# Mutating a minibinder against a bacterial MarR-type protein

The target, a bacterial HTH marR-type domain-containing protein: MFDRCLYFNTTALARALEKEWARAFKPFGLTPPQAFMLRVVLTRPGLLQSELAQALSISRSTATRTLDGLQRLGLLERKGTEHDGRESAIEPTSQGRALHSALDAASGEVTRRLKKAMSTEQFEETVAGVKKARTILE

The starting minibinder, 87 residues long: DPEVEAAIRTIDDDGADDGDRLTALMRIGLRLIPEVADTAPEADQSELADRLMTFPRTNSRADQRELIRIMGTGDLAAALAFIRRVQ

Folding the sequences together gives this model.
């Protein structure tokens, strides 16, 4: 019924992708938002919480909840001092760093399956099209 | 150790797939990392996580059970020595 609607198709796609990555990250005890946040911190240690939310395109409140979960798991920590109300820098723990390669491999396996199912060319065109649309609307 | 016993039951379950067995292995393996964080090289901790990702596909259920038992003792060096020998 809504086959030509961008909103309908992208939200349906997002739900399908969530299921794929949830399966990939289940062995780590992480949700996809947690796993992607940890991967951003592993790649760019020292981001402020506001910069982390911006990098992930999520609200500050969502970033706080996801960050709290990862801190409870011992995978990242807030570093810095409590003065003048400044934000903490977010750093991975040694436990978080130990998972970096395995997390990338788990995510990469899903991507490889999708590329095989779609073709690499169609996969790349789809990502580029979604990125372009997202950038126009931001 | 009830978590080790539960993980072994998952390995022994004919209905379990490689993803179920991976989850069982990771549950026990990820307990080790905080226990050894200050005493083991970070490269060894990373090796454990990396090797576990493929262990259900590359190794028999007997190997998977033995690895769970070794990891359950808290001995990362013994776990890696076993993995390097059988994988």
């Amino acid at each position: 019924m809504f086959d030509r609607c961008l909103y309908f198709n992208t939200t349906a796609l997002a739900r399908a992708l969530e299921k794929e990555w949830a399966r990939a990250f289940k062995p780590f005890g992480l949700t996809p938002p947690q796993a992607f946040m940890l991967r951003v911190v592993l790649t760019r240690p020292g981001l402020l919480q506001s910069e982390l939310a911006q990098a992930l395109s999520i609200s500050r409140s969502t970033a706080t909840r996801t960050l709290d979960g990862l801190q409870r798991l011992g995978l990242l920590e807030r570093k810095g001092t409590e003065h003048d109300g400044r934000e903490s820098a977010i750093e991975p723990t040694s436990q978080g760093r130990a998972l970096h390669s395995a997390l990338d491999a788990a995510s990469g396996e899903v991507t490889r399956r999708l590329k095989k199912a779609m073709s690499t060319e169609q996969f790349e065109e789809t990502v580029a099209g979604v990125k372009k649309a997202r950038t126009i609307l931001e | 150790d009830p978590e080790v016993e539960a993980a072994i039951r998952t390995i022994d379950d004919d209905g379990a797939d490689d993803g179920d067995r991976l989850t069982a292995l990771m549950r026990i393996g990820l307990r080790l990392i905080p226990e050894v964080a200050d005493t083991a090289p970070e490269a060894d901790q990373s090796e454990l996580a990396d090797r576990l990702m493929t262990f259900p596909r590359t190794n028999s259920r007997a190997d998977q059970r033995e690895l769970i038992r070794i990891m359950g003792t808290g001995d990362l060096a013994a776990a890696l020595a076993f993995i390097r020998r059988v994988q």

The site spanned two helical stretches of the target, Lys26 to Phe28 and Ser94 to Ala106. The binder's helix 2 laid mostly hydrophobic side chains against target Pro27, Phe28, Gln95 and Ala98, while helix 3 added polar contacts and further packing. All structures and binding outcomes here were computed, not measured in a laboratory.

Each candidate was made from the current lead, the best design at that point. Mutated residues always belong to the binder.

## Phenylalanine in place of Ile33, tryptophan in place of Met53

Ile33 in helix 2 rested against target Gln95 and Ala98, and Met53 in helix 3 against target Phe28, Ala102 and Ala106. All told, this candidate was predicted to bind far more weakly. It had no reliable pose. The rings may have crowded the interface, but neither could be blamed individually.

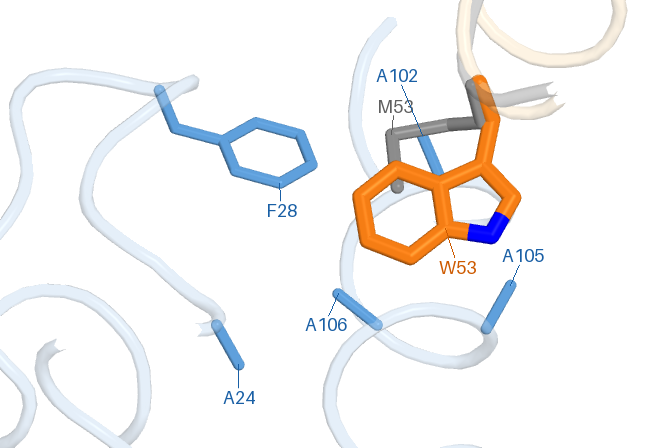
Trp53 overlaid on the earlier pose near target Phe28, Ala102 and Ala106, with the old side chain gray, the new orange and target residues blue. These views use one predicted model apiece and draw its polar contacts as dashes; a bond that most other predictions lack is treated as absent in the text.

## Glutamine in place of Leu30

Leu30 in helix 2 lay against target Phe28. Predicted binding with glutamine worsened sharply. No convincing complex emerged, probably because a polar amide made a poor partner for the hydrophobic ring.

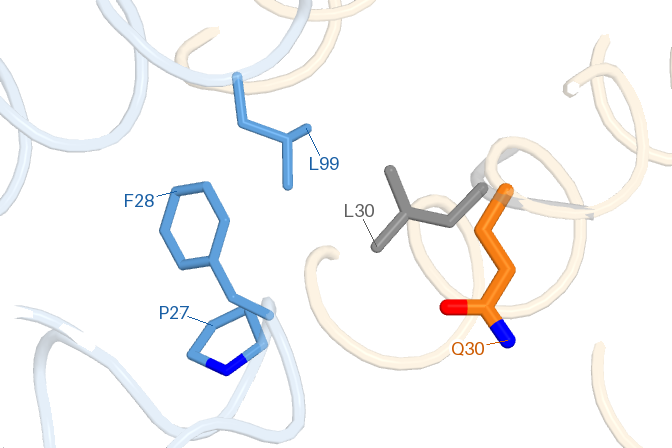
Gln30 overlaid on the earlier pose near target Pro27, Phe28 and Leu99.

## Methionine in place of Ile33

Ile33, which touched target Gln95 and Ala98, now changed alone. The candidate was predicted to associate far less readily than the current lead. Its placement was uncertain; the spot may need isoleucine's compact, branched shape as well as its hydrophobicity.

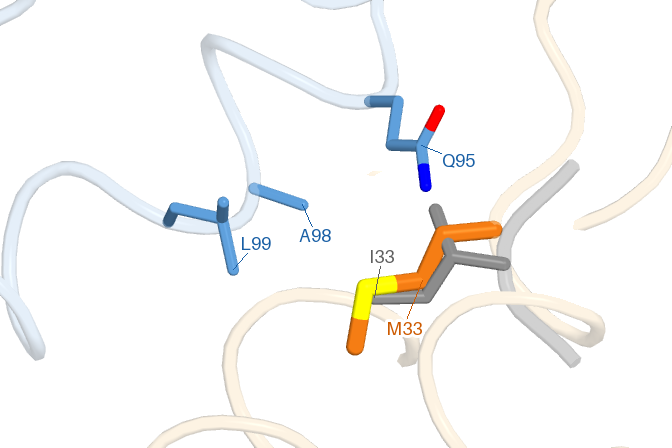
Met33 with target Gln95, Ala98 and Leu99.

## Tryptophan in place of Glu42, valine in place of Ser46

In helix 3, Glu42 formed a salt bridge with target Arg97, while Ser46 grazed target Arg97 and Ala98. Overall, modelled binding was much weaker, with no dependable pose. Losing the charge pair was a plausible cause, though valine's poor fit to helices could also have mattered.

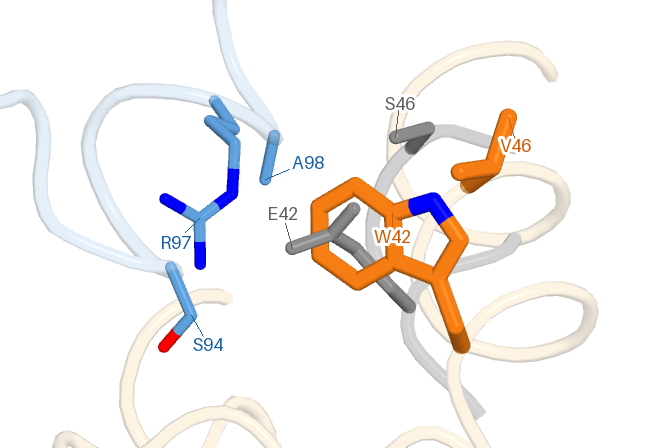
Trp42 and Val46 with target Ser94, Arg97 and Ala98.

## Tryptophan in place of Leu22

Leu22 in helix 2 leaned on target Pro27. Computed binding with tryptophan fell steeply. The binder could not be placed reliably, perhaps because the indole was too bulky here.

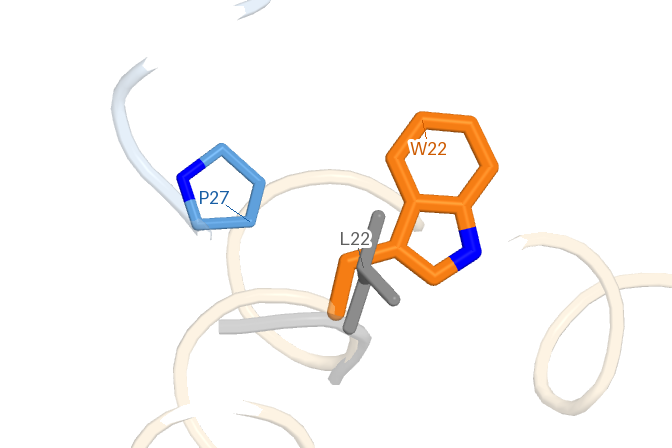
Trp22 with target Pro27.

## Methionine in place of Gln45

Gln45 in helix 3 only brushed target Ser94 and Ala98. This candidate was predicted to associate far more readily and became the current lead. Methionine touched the same residues just as lightly. A flexible, nonpolar chain may have suited that edge, but the contacts did not explain so large a gain.

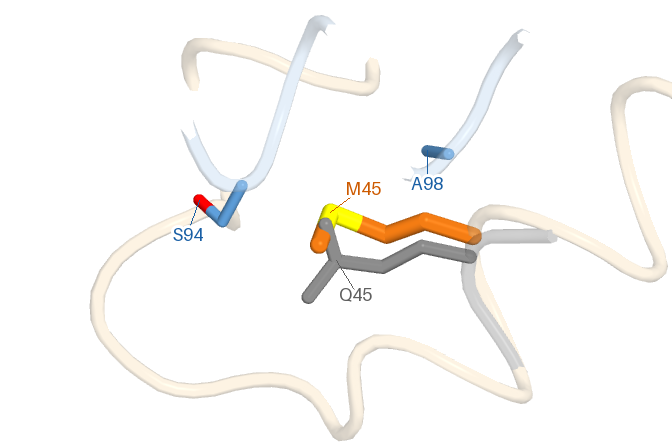
Met45 with target Ser94 and Ala98.

## Glutamate in place of Asp63

Asp63 in helix 4 had no persistent target contact. On balance, the candidate was predicted to bind about the same, and it was not kept. Glutamate preserved the charge and likewise found no partner.

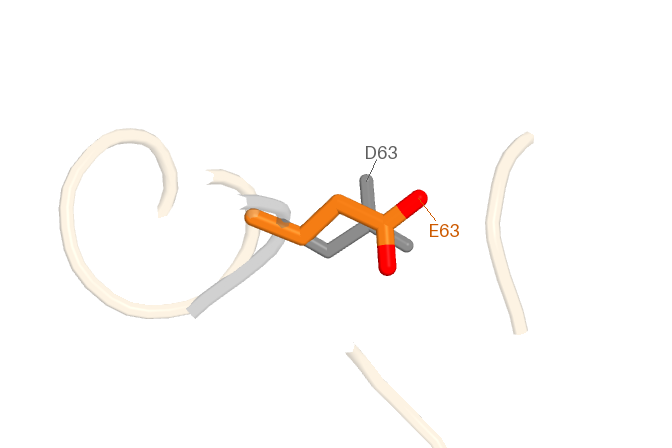
Glu63, with no target residue close enough to draw.

## Serine in place of Met53

Met53 nestled among target Phe28, Ala102 and Ala106. Predicted binding with serine worsened greatly. There was no trustworthy pose, and the short, polar side chain presumably left this hydrophobic patch unfilled.

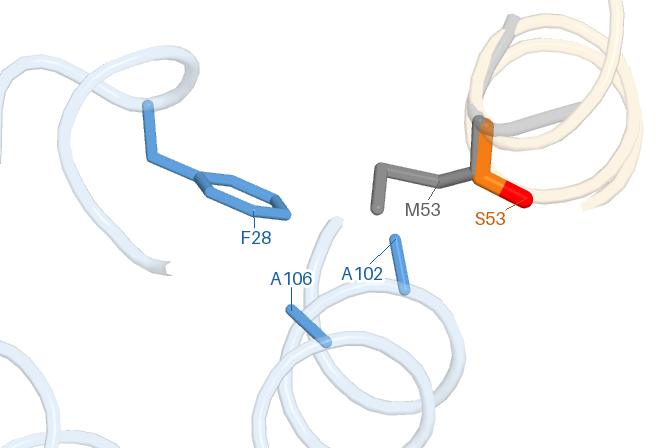
Ser53 overlaid on the earlier pose near target Phe28, Ala102 and Ala106.

## Glutamate in place of Asp50

Asp50 in helix 3 hydrogen-bonded to target Ser101 and the backbone of target Ala102. The candidate was expected to associate less readily than the current lead. Glutamate bonded to and pressed against Ser101 but lost the backbone bond, suggesting that its extra length misplaced the carboxylate.

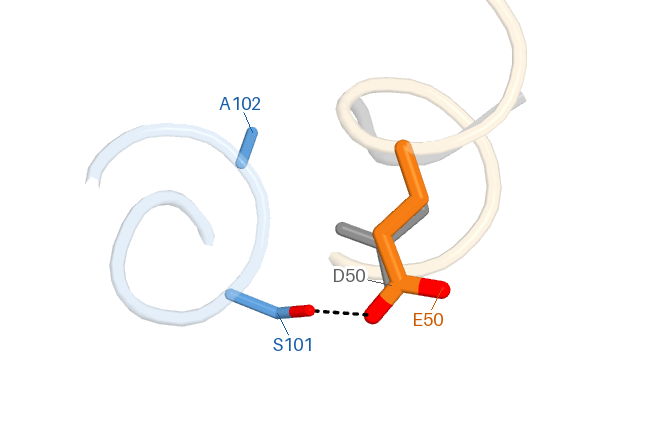
Glu50 with target Ser101 and Ala102.

## Tyrosine in place of Met45

Met45 lightly touched target Ser94 and Ala98. All told, the tyrosine candidate was predicted to bind more weakly. The ring grazed only Ala98 and may have fitted less easily than methionine. Binder Ile33 gained packing on Ala98 and a backbone hydrogen bond to target Gln95, apparently without compensating.

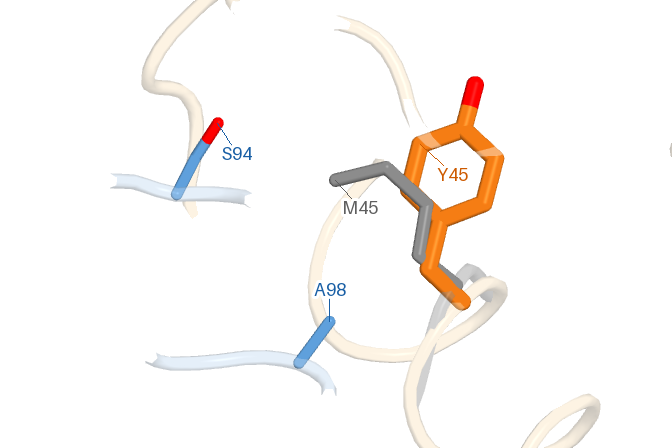
Tyr45 with target Ser94 and Ala98.

## Alanine in place of Pro2, glutamine in place of Glu35

Neither Pro2 in helix 1 nor Glu35 in helix 2 consistently touched the target. Modelled binding with the pair improved, and both mutations joined the current lead. The new residues also lacked steady contacts, leaving the gain unexplained. Altered helix stability or charge might have contributed, but neither mutation was tested alone.

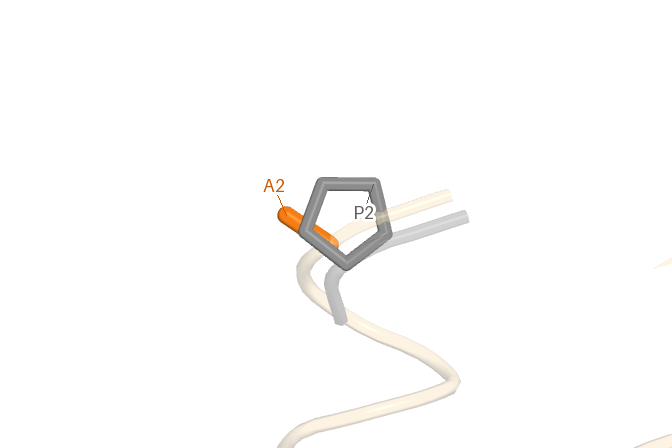
Ala2, with no target residue close enough to draw.

## Isoleucine in place of Met53

Met53 bridged target Phe28, Ala102 and Ala106. This candidate was predicted to associate far less readily than the current lead. Isoleucine reached only the first two. Taken with tryptophan and serine, this suggested a need for methionine's slender, flexible, hydrophobic chain.

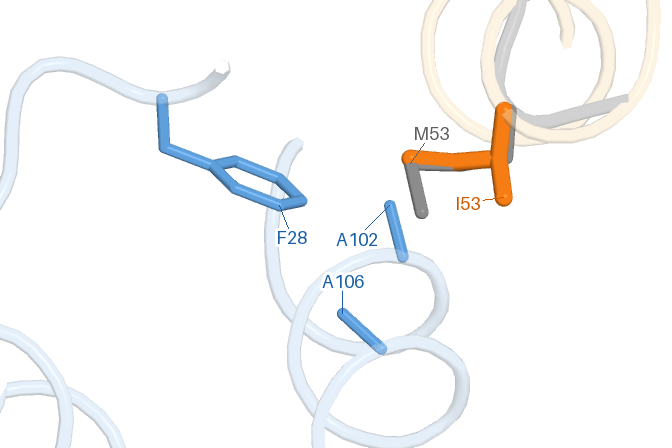
Ile53 with target Phe28, Ala102 and Ala106.

## Glycine in place of Ala37, glutamate in place of Asp50

Ala37 in helix 2 sat against target Gln95, and Asp50 hydrogen-bonded to target Ser101 and Ala102. Altogether, computed binding was far weaker. Glycine merely brushed target Ser94, and glutamate again lost the Ala102 backbone bond. Glutamate had already hurt alone in an earlier lead, while glycine's share was uncertain.

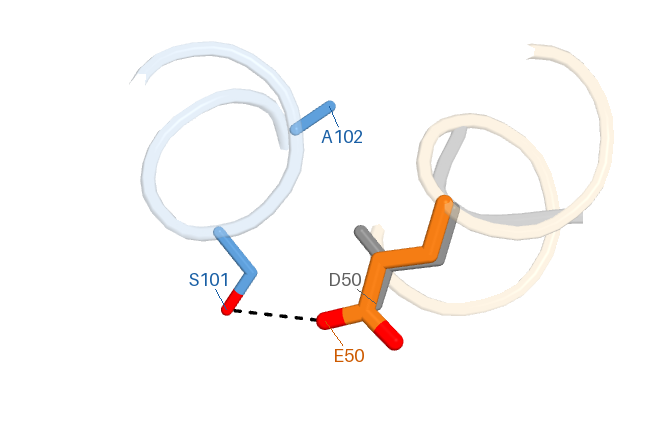
Glu50 of the double mutant with target Ser101 and Ala102.

## Serine in place of Asn59

Asn59 occupied a loop without lasting target contact. Predicted binding with serine held roughly level, and the current lead stayed. Serine did not engage the target either.

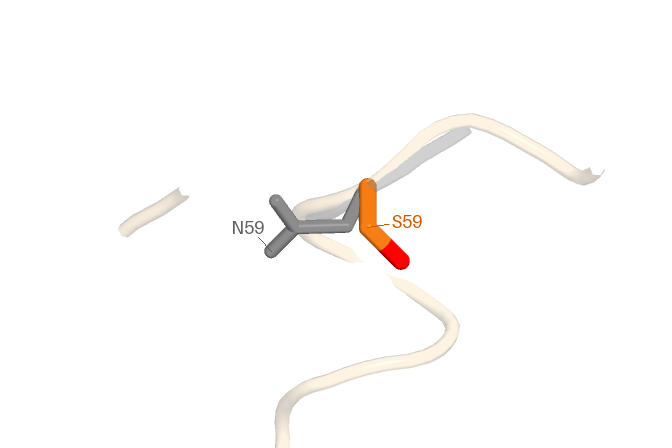
Ser59, with no target residue close enough to draw.

## Alanine in place of Pro34

Pro34 in helix 2 by now only skimmed target Gln95. The candidate was predicted to associate more readily and became the current lead.

Alanine's own contact was equally faint, but others shifted. Binder Leu30 reached target Leu99, binder Ala37 traded packing on Gln95 for a backbone hydrogen bond to target Ser94, and binder Met53 left target Ala106. Proline disrupts helical hydrogen bonding, so removing it may have let helix 2 settle better.

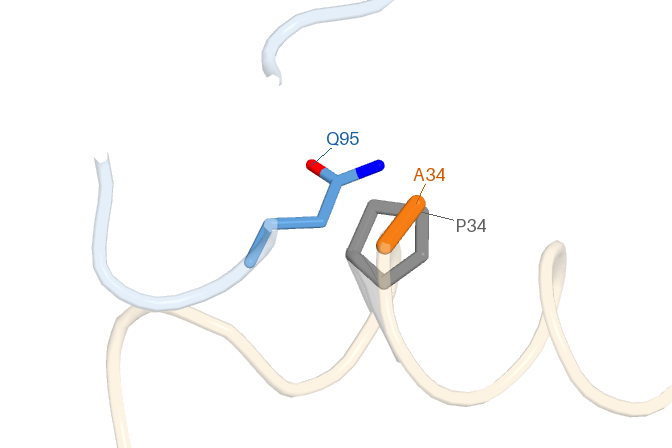
Ala34 with target Gln95.

## Phenylalanine in place of Leu30

Leu30 now contacted target Phe28 and Leu99. Overall, the phenylalanine candidate was predicted to bind more weakly. The ring kept both partners, and helix 3 gained contacts with target Ser94 and Ala106. However, binder Ile33 left target Gln95 and binder Ala37 lost its bond to Ser94, suggesting that the extra bulk displaced helix 2.

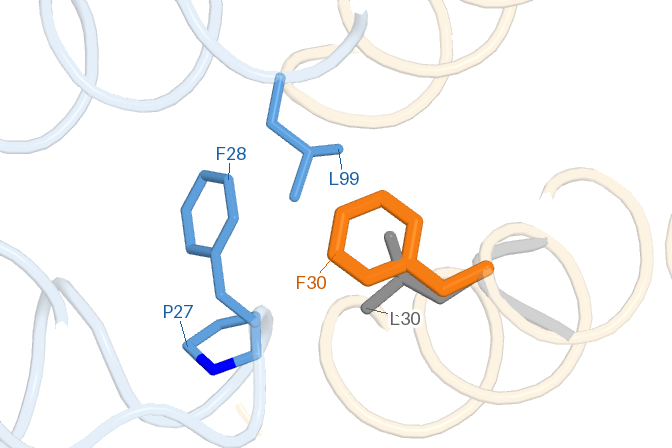
Phe30 with target Pro27, Phe28 and Leu99.

## Methionine in place of Ala34, tyrosine in place of Glu42

Ala34 grazed target Gln95, while Glu42 lay against target Ser94 and formed its salt bridge with target Arg97. Modelled binding with these mutations worsened greatly.

Methionine packed against target Leu75 and Gln95, tyrosine against target Arg97 and Ala98, and more packing appeared elsewhere. Yet the salt bridge vanished, as did binder Ser46's hydrogen bond to the Ala98 backbone. Those polar losses probably outweighed the packing, though neither mutation was isolated.

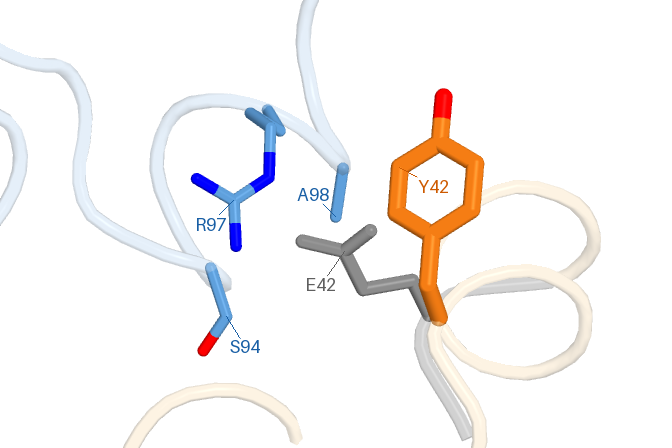
Tyr42 with target Ser94, Arg97 and Ala98.

## Glycine in place of Ala37

Ala37 made a backbone hydrogen bond to target Ser94. The candidate was predicted to associate about as readily as the current lead and was not kept. Glycine only brushed target Gln95, but binder Met45 and Met53 gained packing on target Ser94 and Ala106, respectively, perhaps offsetting the lost bond.

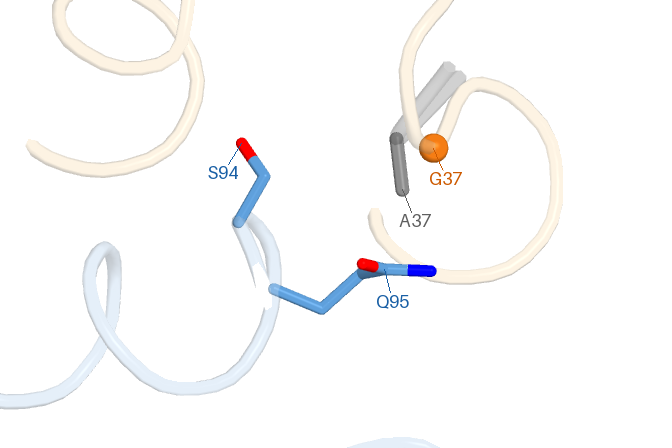
Gly37 with target Ser94 and Gln95.

## The final design and what the predictions favored

The best design overall: DAEVEAAIRTIDDDGADDGDRLTALMRIGLRLIAQVADTAPEADMSELADRLMTFPRTNSRADQRELIRIMGTGDLAAALAFIRRVQ

It carried alanine in place of both Pro2 and Pro34, glutamine in place of Glu35, and methionine in place of Gln45. Its predicted binding was far better than the starting design's, with a confidently modelled interface.

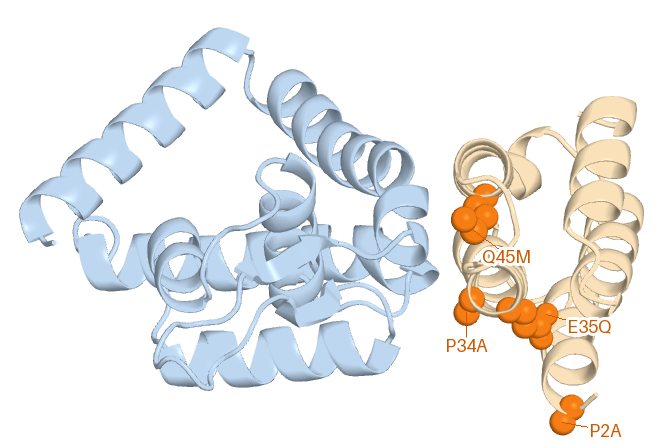
The final complex, with the target pale blue, the binder pale orange and side chains changed from the start as orange spheres.

The predictions favored moderately sized, nonaromatic hydrophobic side chains at the heart of the interface. Binder Leu22, Met26 and Leu30, alongside Thr23, covered the patch formed by target Pro27, Phe28 and Leu99. Binder Ile33 met target Gln95, and binder Met53 fitted against target Phe28 and Ala102, where all three replacements fared far worse.

On helix 3, they favored retaining polar partners: Glu42 for target Arg97, Ser46 for the backbone of target Ala98, and the short Asp50 for target Ser101 and Ala102. Predicted gains came from the margins or beyond, through methionine at binder position 45, alanine at 34 and the paired mutations at 2 and 35.

The predictions argued against polar residues at binder positions 30 and 53, a longer acid at 50, and trading polar bonds for bulk. Every candidate that introduced an aromatic ring was predicted to bind more weakly.